The target is bacterial large ribosomal subunit protein uL30.

Target sequence: MWYLTDKKAKAMGKIRITQIRSQINRPKNQKLTLEALGLKKNQQSVEHEETPQIKGMVNKVKHLVKVENV

Starting nanobody, numbered sequentially along the chain: EVQLLESGGGEVQPGGSLRLSCAASGFTGTFPIMSWYRQAPGKQREWVSTIIKGGDTDYAESVKGRFTISRDNAKNTLYLQMSSLRAEDTAVYYCAALVIVPGPPGSPVLPSKDYWGQGTLVTVKP

A model of the two together, with the target as the first chain:
Amino acid sequence: MWYLTDKKAKAMGKIRITQIRSQINRPKNQKLTLEALGLKKNQQSVEHEETPQIKGMVNKVKHLVKVENV
Amino acid sequence: EVQLLESGGGEVQPGGSLRLSCAASGFTGTFPIMSWYRQAPGKQREWVSTIIKGGDTDYAESVKGRFTISRDNAKNTLYLQMSSLRAEDTAVYYCAALVIVPGPPGSPVLPSKDYWGQGTLVTVKP
Repeated sequence: MWYLTDKKAKAMGKIRITQIRSQINRPKNQKLTLEALGLKKNQQSVEHEETPQIKGMVNKVKHLVKVENV
Repeated sequence: EVQLLESGGGEVQPGGSLRLSCAASGFTGTFPIMSWYRQAPGKQREWVSTIIKGGDTDYAESVKGRFTISRDNAKNTLYLQMSSLRAEDTAVYYCAALVIVPGPPGSPVLPSKDYWGQGTLVTVKP
């Protein structure tokens, strides 16, 4: 029942997040944020729904990533 | 399959406290991102708080200073400690977990998948 509402909510936008700068010599919190987003190395990309939490995490590492609407 | 089960909801007086729990099963790793959401009657679901693997946390402005998210990785359990509760905190609270899943062969882009619990009701009575 509740899951049918989630299908309609999937119309929310997705973003593609690509790591464009190295994690080497970055503060631990930035490395952990990239890892939680699913990014481990340069030029790796992940897709997430554009939720407030994902936007907040991206803001913490915005200098290391490129963001595209999908 | 991954299952999330919330508990700890109930009735409480204004200014009171509750602790919500969310037990995860069917997943052998550590979820990279876990969150609480809530939905009051007649309103849209709203994000409350998130914790990532490694411990960093974030909160919606409406709950900062009153709610604390935490997790026990050994038990695969998410917690929300709620204090200084107000009438506007009345809602069904949902646990959500996000994982990165394998993409199509040859694709450089990894998708993510969300899992949701069934919810636990918190009622703050006058």

Nothing here is measured: all structures and outcomes are computed predictions.

## Mutant 1

What does p.Leu110His/p.Ser112Tyr do to the binder? Its Leu110 forms backbone hydrogen bonds with target Ser45 and Glu47, while its Ser112 bonds to the target's Glu47 backbone and His48.

Result: Computed binding goes down, and the starting design remains the parent sequence. No reliable pose emerges, but tyrosine may be too large for serine's hydrogen-bonding niche.

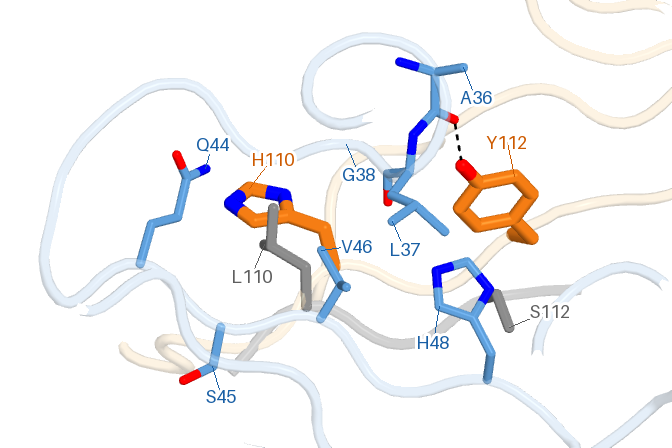
Binder p.Leu110His/p.Ser112Tyr near target Ser45, Val46 and His48, with old side chains gray, new ones orange and target residues blue. In every panel, a dashed line is a polar contact in that particular model; the text follows the consensus of the predictions, so the two can differ.

## Mutant 2

How does p.Thr57Tyr/p.Ser112Gln fare? Binder Thr57 grazes target Lys60, and binder Ser112 bonds to target Glu47 and His48.

Result: The modelled interaction gets weaker, leaving the new contacts uncertain. Glutamine can form hydrogen bonds, but perhaps reaches too far to reproduce serine's.

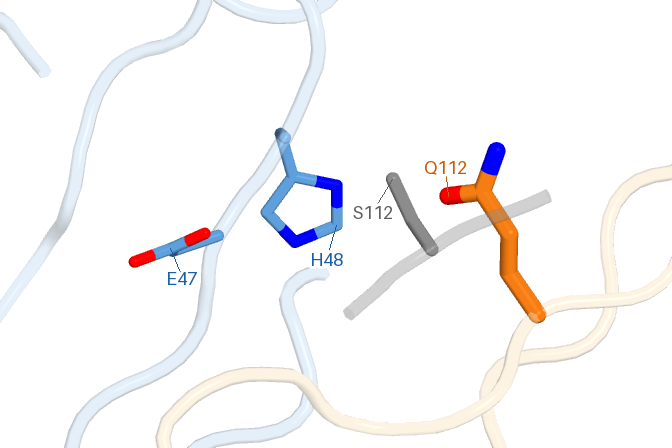
Binder p.Ser112Gln beside target Glu47 and His48.

## Mutant 3

What follows from p.Ile33Gln/p.Asp58Asn? Binder Ile33 rests against target Ala36 and Met57, whereas binder Asp58 has no steady partner.

Result: Computed binding drops, and the binder cannot be placed with confidence. A polar amide may suit this nonpolar patch poorly, though the lost charge could also matter.

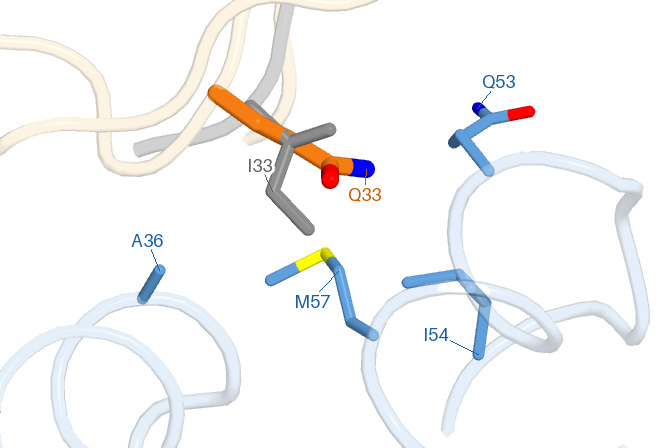
Binder p.Ile33Gln with target Ala36 and Met57.

## Mutant 4

What is the effect of p.Pro32Met/p.Val109Gln? Binder Pro32 touches target Ala36, and binder Val109 lies against target Arg16 and the Ser45–Glu47 strand.

Result: The modelled interaction becomes much weaker, with no dependable pose. Losing proline may loosen the binder's CDR1 loop, and glutamine may cover the strand less well than valine.

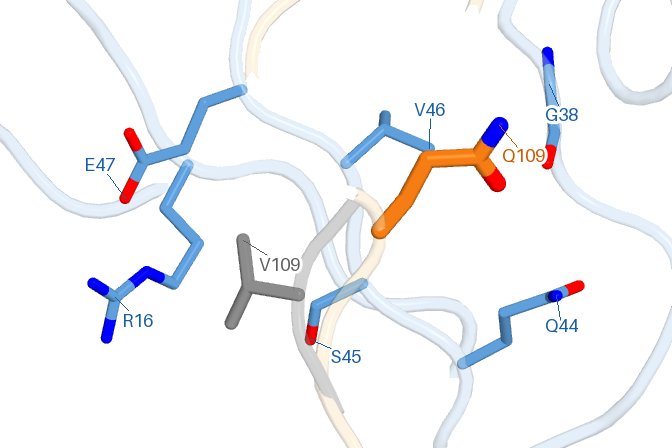
Binder p.Val109Gln, overlaid on the parent's pose, near target Arg16 and Ser45–Glu47.

## Mutant 5

What happens with p.Pro32Leu/p.Ser112Asp? Binder Pro32 meets target Ala36, while binder Ser112 bonds to target Glu47 and His48.

Result: Computed binding falls sharply and the contacts are unresolved. Aspartate would bring negative charge near target Glu47, a plausible cost alongside the loss of proline's rigidity.

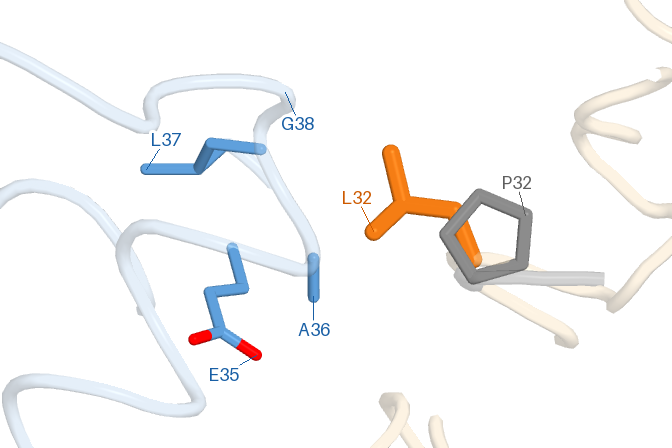
Binder p.Pro32Leu, overlaid on the parent's pose, near target Ala36 and Leu37.

## Mutant 6

How does p.Thr50Val/p.Leu110Asn compare? Binder Thr50 contacts target Gln53, and binder Leu110 pairs with the backbone of target Ser45 and Glu47.

Result: Computed binding is essentially unchanged, so the parent sequence stays. Both new residues keep the old contacts, probably because valine resembles threonine in shape and backbone bonds do not require a leucine side chain.

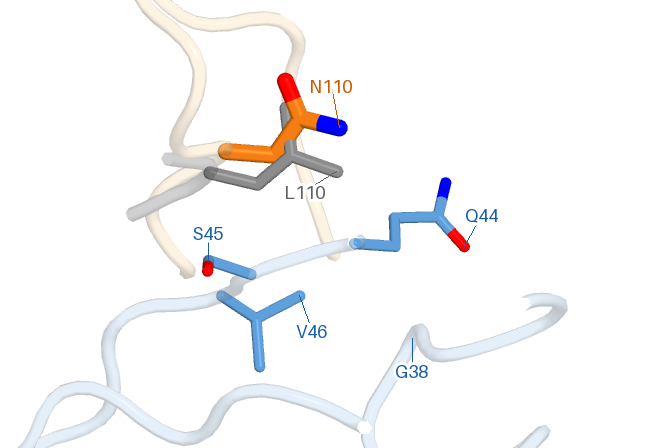
Binder p.Leu110Asn beside target Gln44, Ser45 and Val46.

## Mutant 7

What comes of p.Ile52Val/p.Asp56Arg? Binder Ile52 sits against target Ala36 and Met57, and binder Asp56 forms a salt bridge with target Lys60.

Result: The modelled interaction is far weaker, with no trustworthy placement. Valine may underfill the patch, and arginine may be repelled by the lysine.

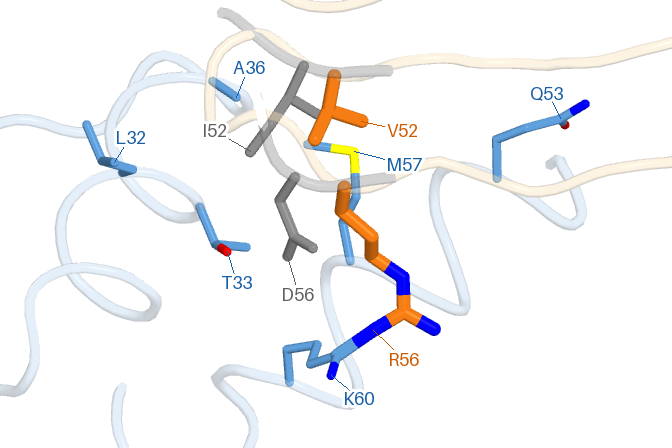
Binder p.Ile52Val/p.Asp56Arg with target Ala36, Met57 and Lys60.

## Mutant 8

What does p.Gly54Tyr/p.Val109Arg change? Binder Gly54 brushes target Leu32, while binder Val109 covers target Arg16 and Ser45–Glu47.

Result: Computed binding goes down steeply. The geometry is uncertain, but tyrosine could crowd the space around glycine, and the new arginine could repel target Arg16.

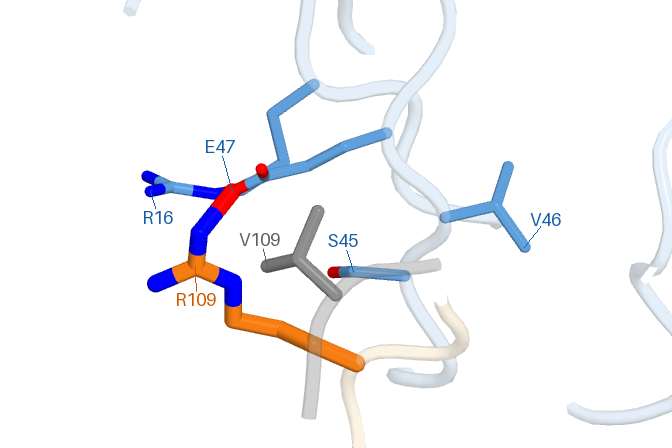
Binder p.Val109Arg near target Arg16 and Ser45–Glu47.

## Mutant 9

Where does p.Gly54Ala/p.Leu98Phe lead? Binder Gly54 lies just within reach of target Leu32, and binder Leu98 leans on target His48.

Result: A much weaker modelled interaction follows, without a settled pose. Both replacements add bulk, so either site may be short of room.

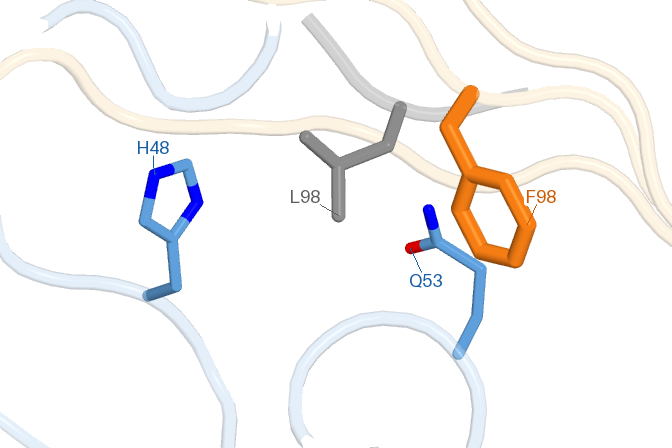
Binder p.Leu98Phe beside target His48 and Gln53.

## Mutant 10

How does the binder respond to p.Ile33Leu/p.Ser112Ile? Its Ile33 touches target Ala36 and Met57, and its Ser112 bonds to target Glu47 and His48.

Result: There is a large fall in computed binding, and no reliable contacts can be read. Isoleucine lacks serine's hydroxyl, which likely matters, although altered branching at binder position 33 may contribute.

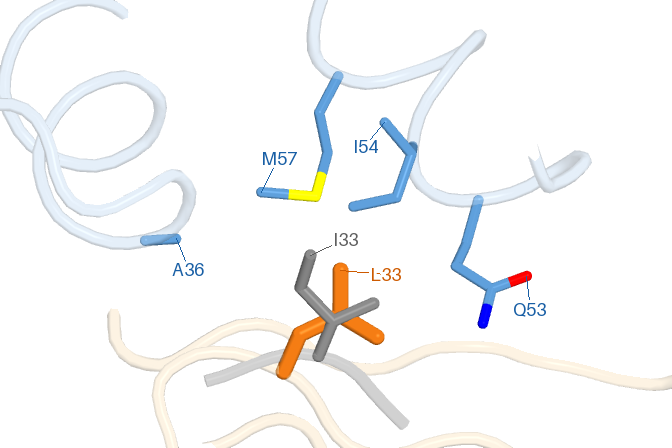
Binder p.Ile33Leu with target Ala36 and Met57.

## Mutant 11

What about p.Ile52Leu/p.Val109Gln? Binder Ile52 contacts target Ala36 and Met57, while binder Val109 meets target Arg16 and Ser45–Glu47.

Result: The modelled interaction weakens greatly, and the pose is unclear. Glutamine at binder position 109 again accompanies a large loss, which casts suspicion on it without clearing the leucine.

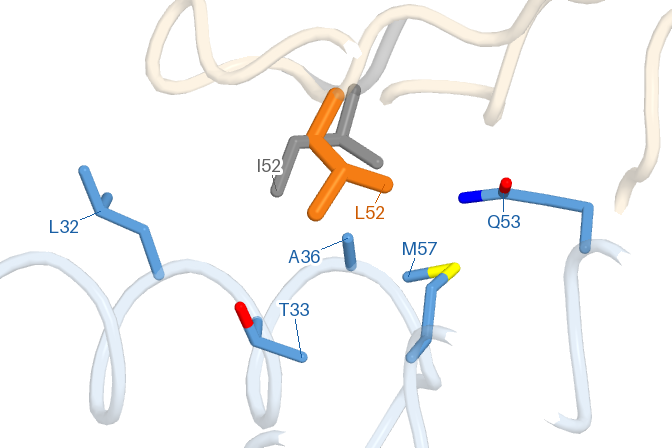
Binder p.Ile52Leu, overlaid on the parent's pose, near target Leu32, Ala36 and Met57.

## Mutant 12

What does p.Ile100Leu/p.Val109Glu bring? Binder Ile100 rests on target Leu37 and Gly38, and binder Val109 on target Arg16 and Ser45–Glu47.

Result: Computed binding is far lower, with no convincing pose. Glutamate might pair with target Arg16, but repulsion from target Glu47 or poorer nonpolar packing at either site could outweigh that.

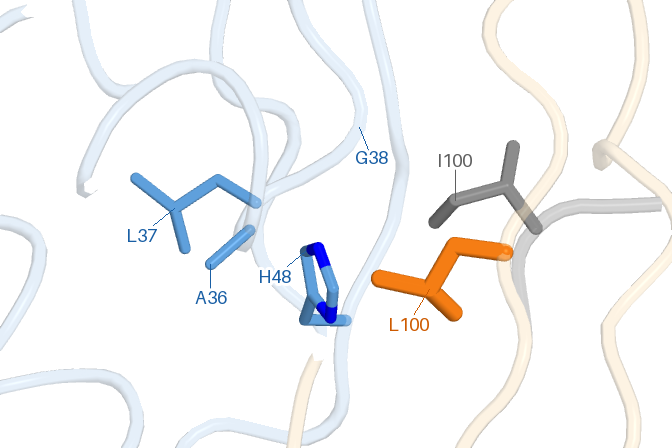
Binder p.Ile100Leu beside target Leu37 and Gly38.

## Mutant 13

How does p.Asp56Leu/p.Val109Ile fare? Binder Asp56 pairs with the charge of target Lys60, and binder Val109 lies against target Arg16 and Ser45–Glu47.

Result: The modelled interaction gets much stronger, and this becomes the parent sequence. Binder Leu56 trades the salt bridge for contact with target Asn29, while Ile109 keeps valine's partners. Binder Tyr37 now reaches target Gln53, and binder Ile52 reaches target Leu32. Added nonpolar surface probably improves the fit, though neither replacement can be credited alone.

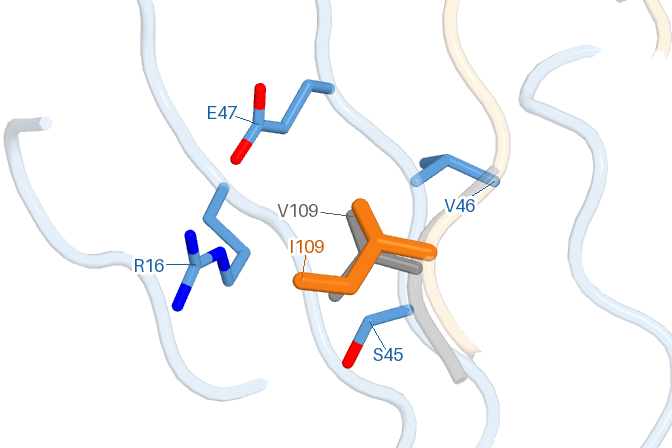
Binder p.Val109Ile with target Arg16 and Ser45–Glu47.

## Mutant 14

What happens with p.Ile109Phe/p.Pro111Ala? Binder Ile109 covers target Arg16 and Ser45–Glu47, while binder Pro111 skims target Glu47.

Result: Computed binding goes up, and both replacements enter the parent sequence. Binder Phe109 keeps its partners except target Val46, binder Ala111 lightly touches target Val46 and Glu47, and binder Tyr37 loses its packing against target Gln53. These contacts do not explain the gain.

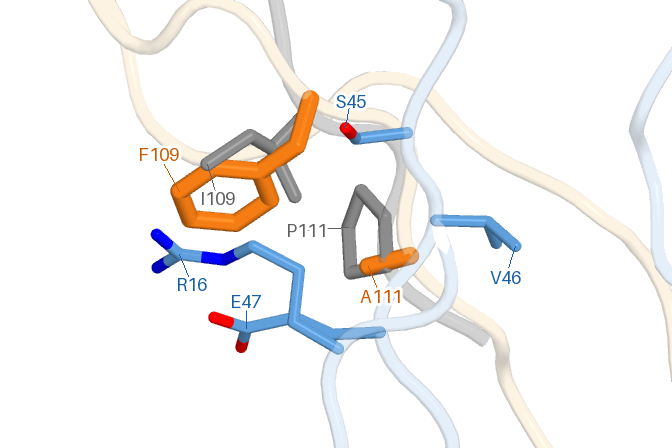
Binder p.Ile109Phe/p.Pro111Ala near target Arg16 and Ser45–Glu47.

## Mutant 15

What is the effect of p.Leu98Ile/p.Phe109Ile? Binder Leu98 touches target His48, and binder Phe109 meets target Arg16, Ser45 and Glu47.

Result: A stronger modelled interaction makes this the parent sequence. Binder Ile98 settles against target Ile54, binder Ile109 recovers target Val46, and binder Tyr37 again meets target Gln53. Isoleucine's branching may suit the nonpolar surface at target Ile54. Relative to mutant 13, the advance belongs jointly to binder Ile98 and Ala111, the only differences.

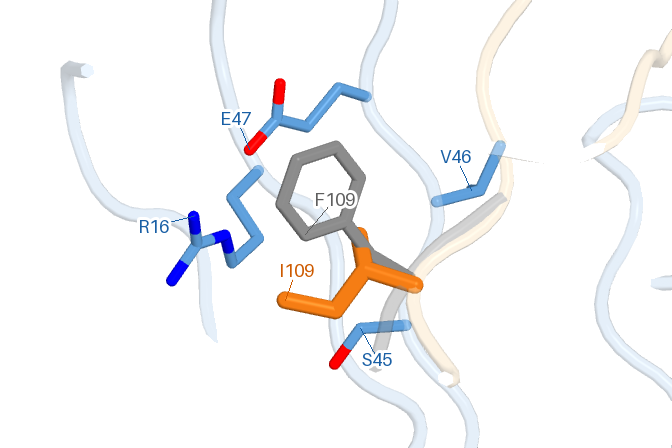
Binder p.Phe109Ile beside target Arg16 and Ser45–Glu47.

## Mutant 16

What follows from p.Leu56Glu/p.Leu110Gly? In the parent sequence, binder Leu56 contacts target Asn29 and Leu32, while binder Leu110 bonds to the target strand and touches its Val46.

Result: Computed binding drops heavily, so the parent sequence stays. Binder Glu56 forms a salt bridge with target Lys60, and Gly110 keeps the backbone bonds. Target Val46 meets binder Ile100 instead of position 110, and binder Ser112 loses its hydrogen bond to target His48. The salt bridge seems insufficient to offset lost leucine packing and a more flexible loop.

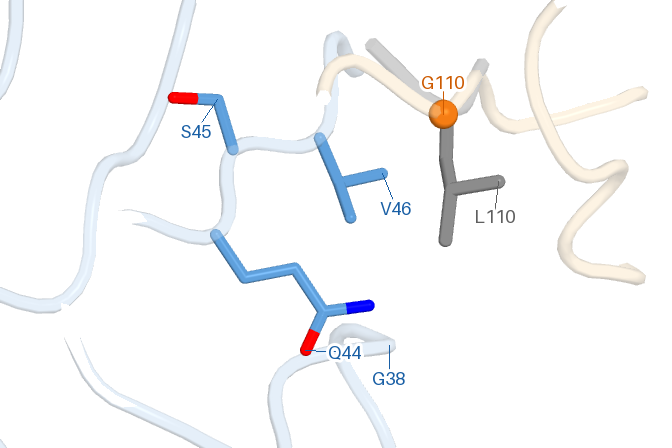
Binder p.Leu110Gly near target Gln44, Ser45 and Val46.

## Mutant 17

How does p.Ile33Ser/p.Ser35Thr compare? Binder Ile33 rests on target Ala36 and Met57, and binder Ser35 hydrogen-bonds to target Gln53.

Result: The modelled interaction gets weaker, and neither replacement is kept. Binder Ser33 only grazes target Gln53. Binder Thr35 keeps the bond and presses against that glutamine, while binder Tyr37 loses its packing there. Uncovering the nonpolar patch is a likely cost.

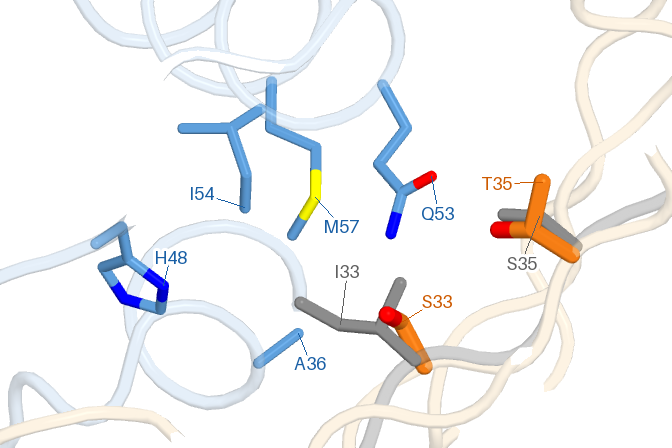
Binder p.Ile33Ser/p.Ser35Thr with target Ala36, Gln53 and Met57.

## What the predictions favor

Mutant 15 is the best overall, with computed binding far above the start. It carries p.Asp56Leu/p.Leu98Ile/p.Val109Ile/p.Pro111Ala.

Final sequence: EVQLLESGGGEVQPGGSLRLSCAASGFTGTFPIMSWYRQAPGKQREWVSTIIKGGLTDYAESVKGRFTISRDNAKNTLYLQMSSLRAEDTAVYYCAAIVIVPGPPGSPILASKDYWGQGTLVTVKP

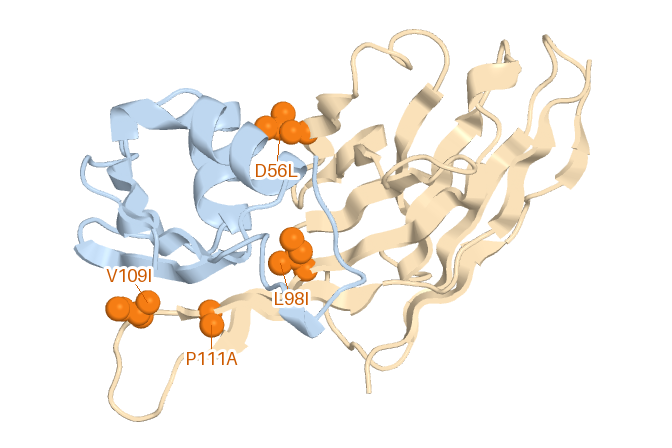
The final complex, with the target pale blue, the binder pale orange and side chains that differ from the start as orange spheres.

Against the target's helices, the predictions favor aliphatic side chains. Binder Ile33 and Ile52 cover target Ala36 and Met57, binder Leu56 meets target Asn29 and Leu32, and binder Ile98 and Ile100 reach target Ile54 and Leu37, respectively. Polar contacts complete this face: binder Ser35 and Tyr37 bond to target Gln53, and binder Asp58 pairs with target Lys60.

Along the target's Ser45–Glu47 strand, they favor backbone pairing with the binder's CDR3 loop, with a hydrophobic residue such as isoleucine at 109 and a small, hydrogen-bonding serine at 112. Binder position 110 accepts leucine or, in the pairing tried, asparagine.

The predictions disfavor binders with polar or charged residues at 109, larger ones at 54 or 112, charge at 56, phenylalanine at 98, glycine at 110, or replacements of Pro32, Ile33 and Ile52. Because every mutant pairs its replacements, each of these preferences remains an inference.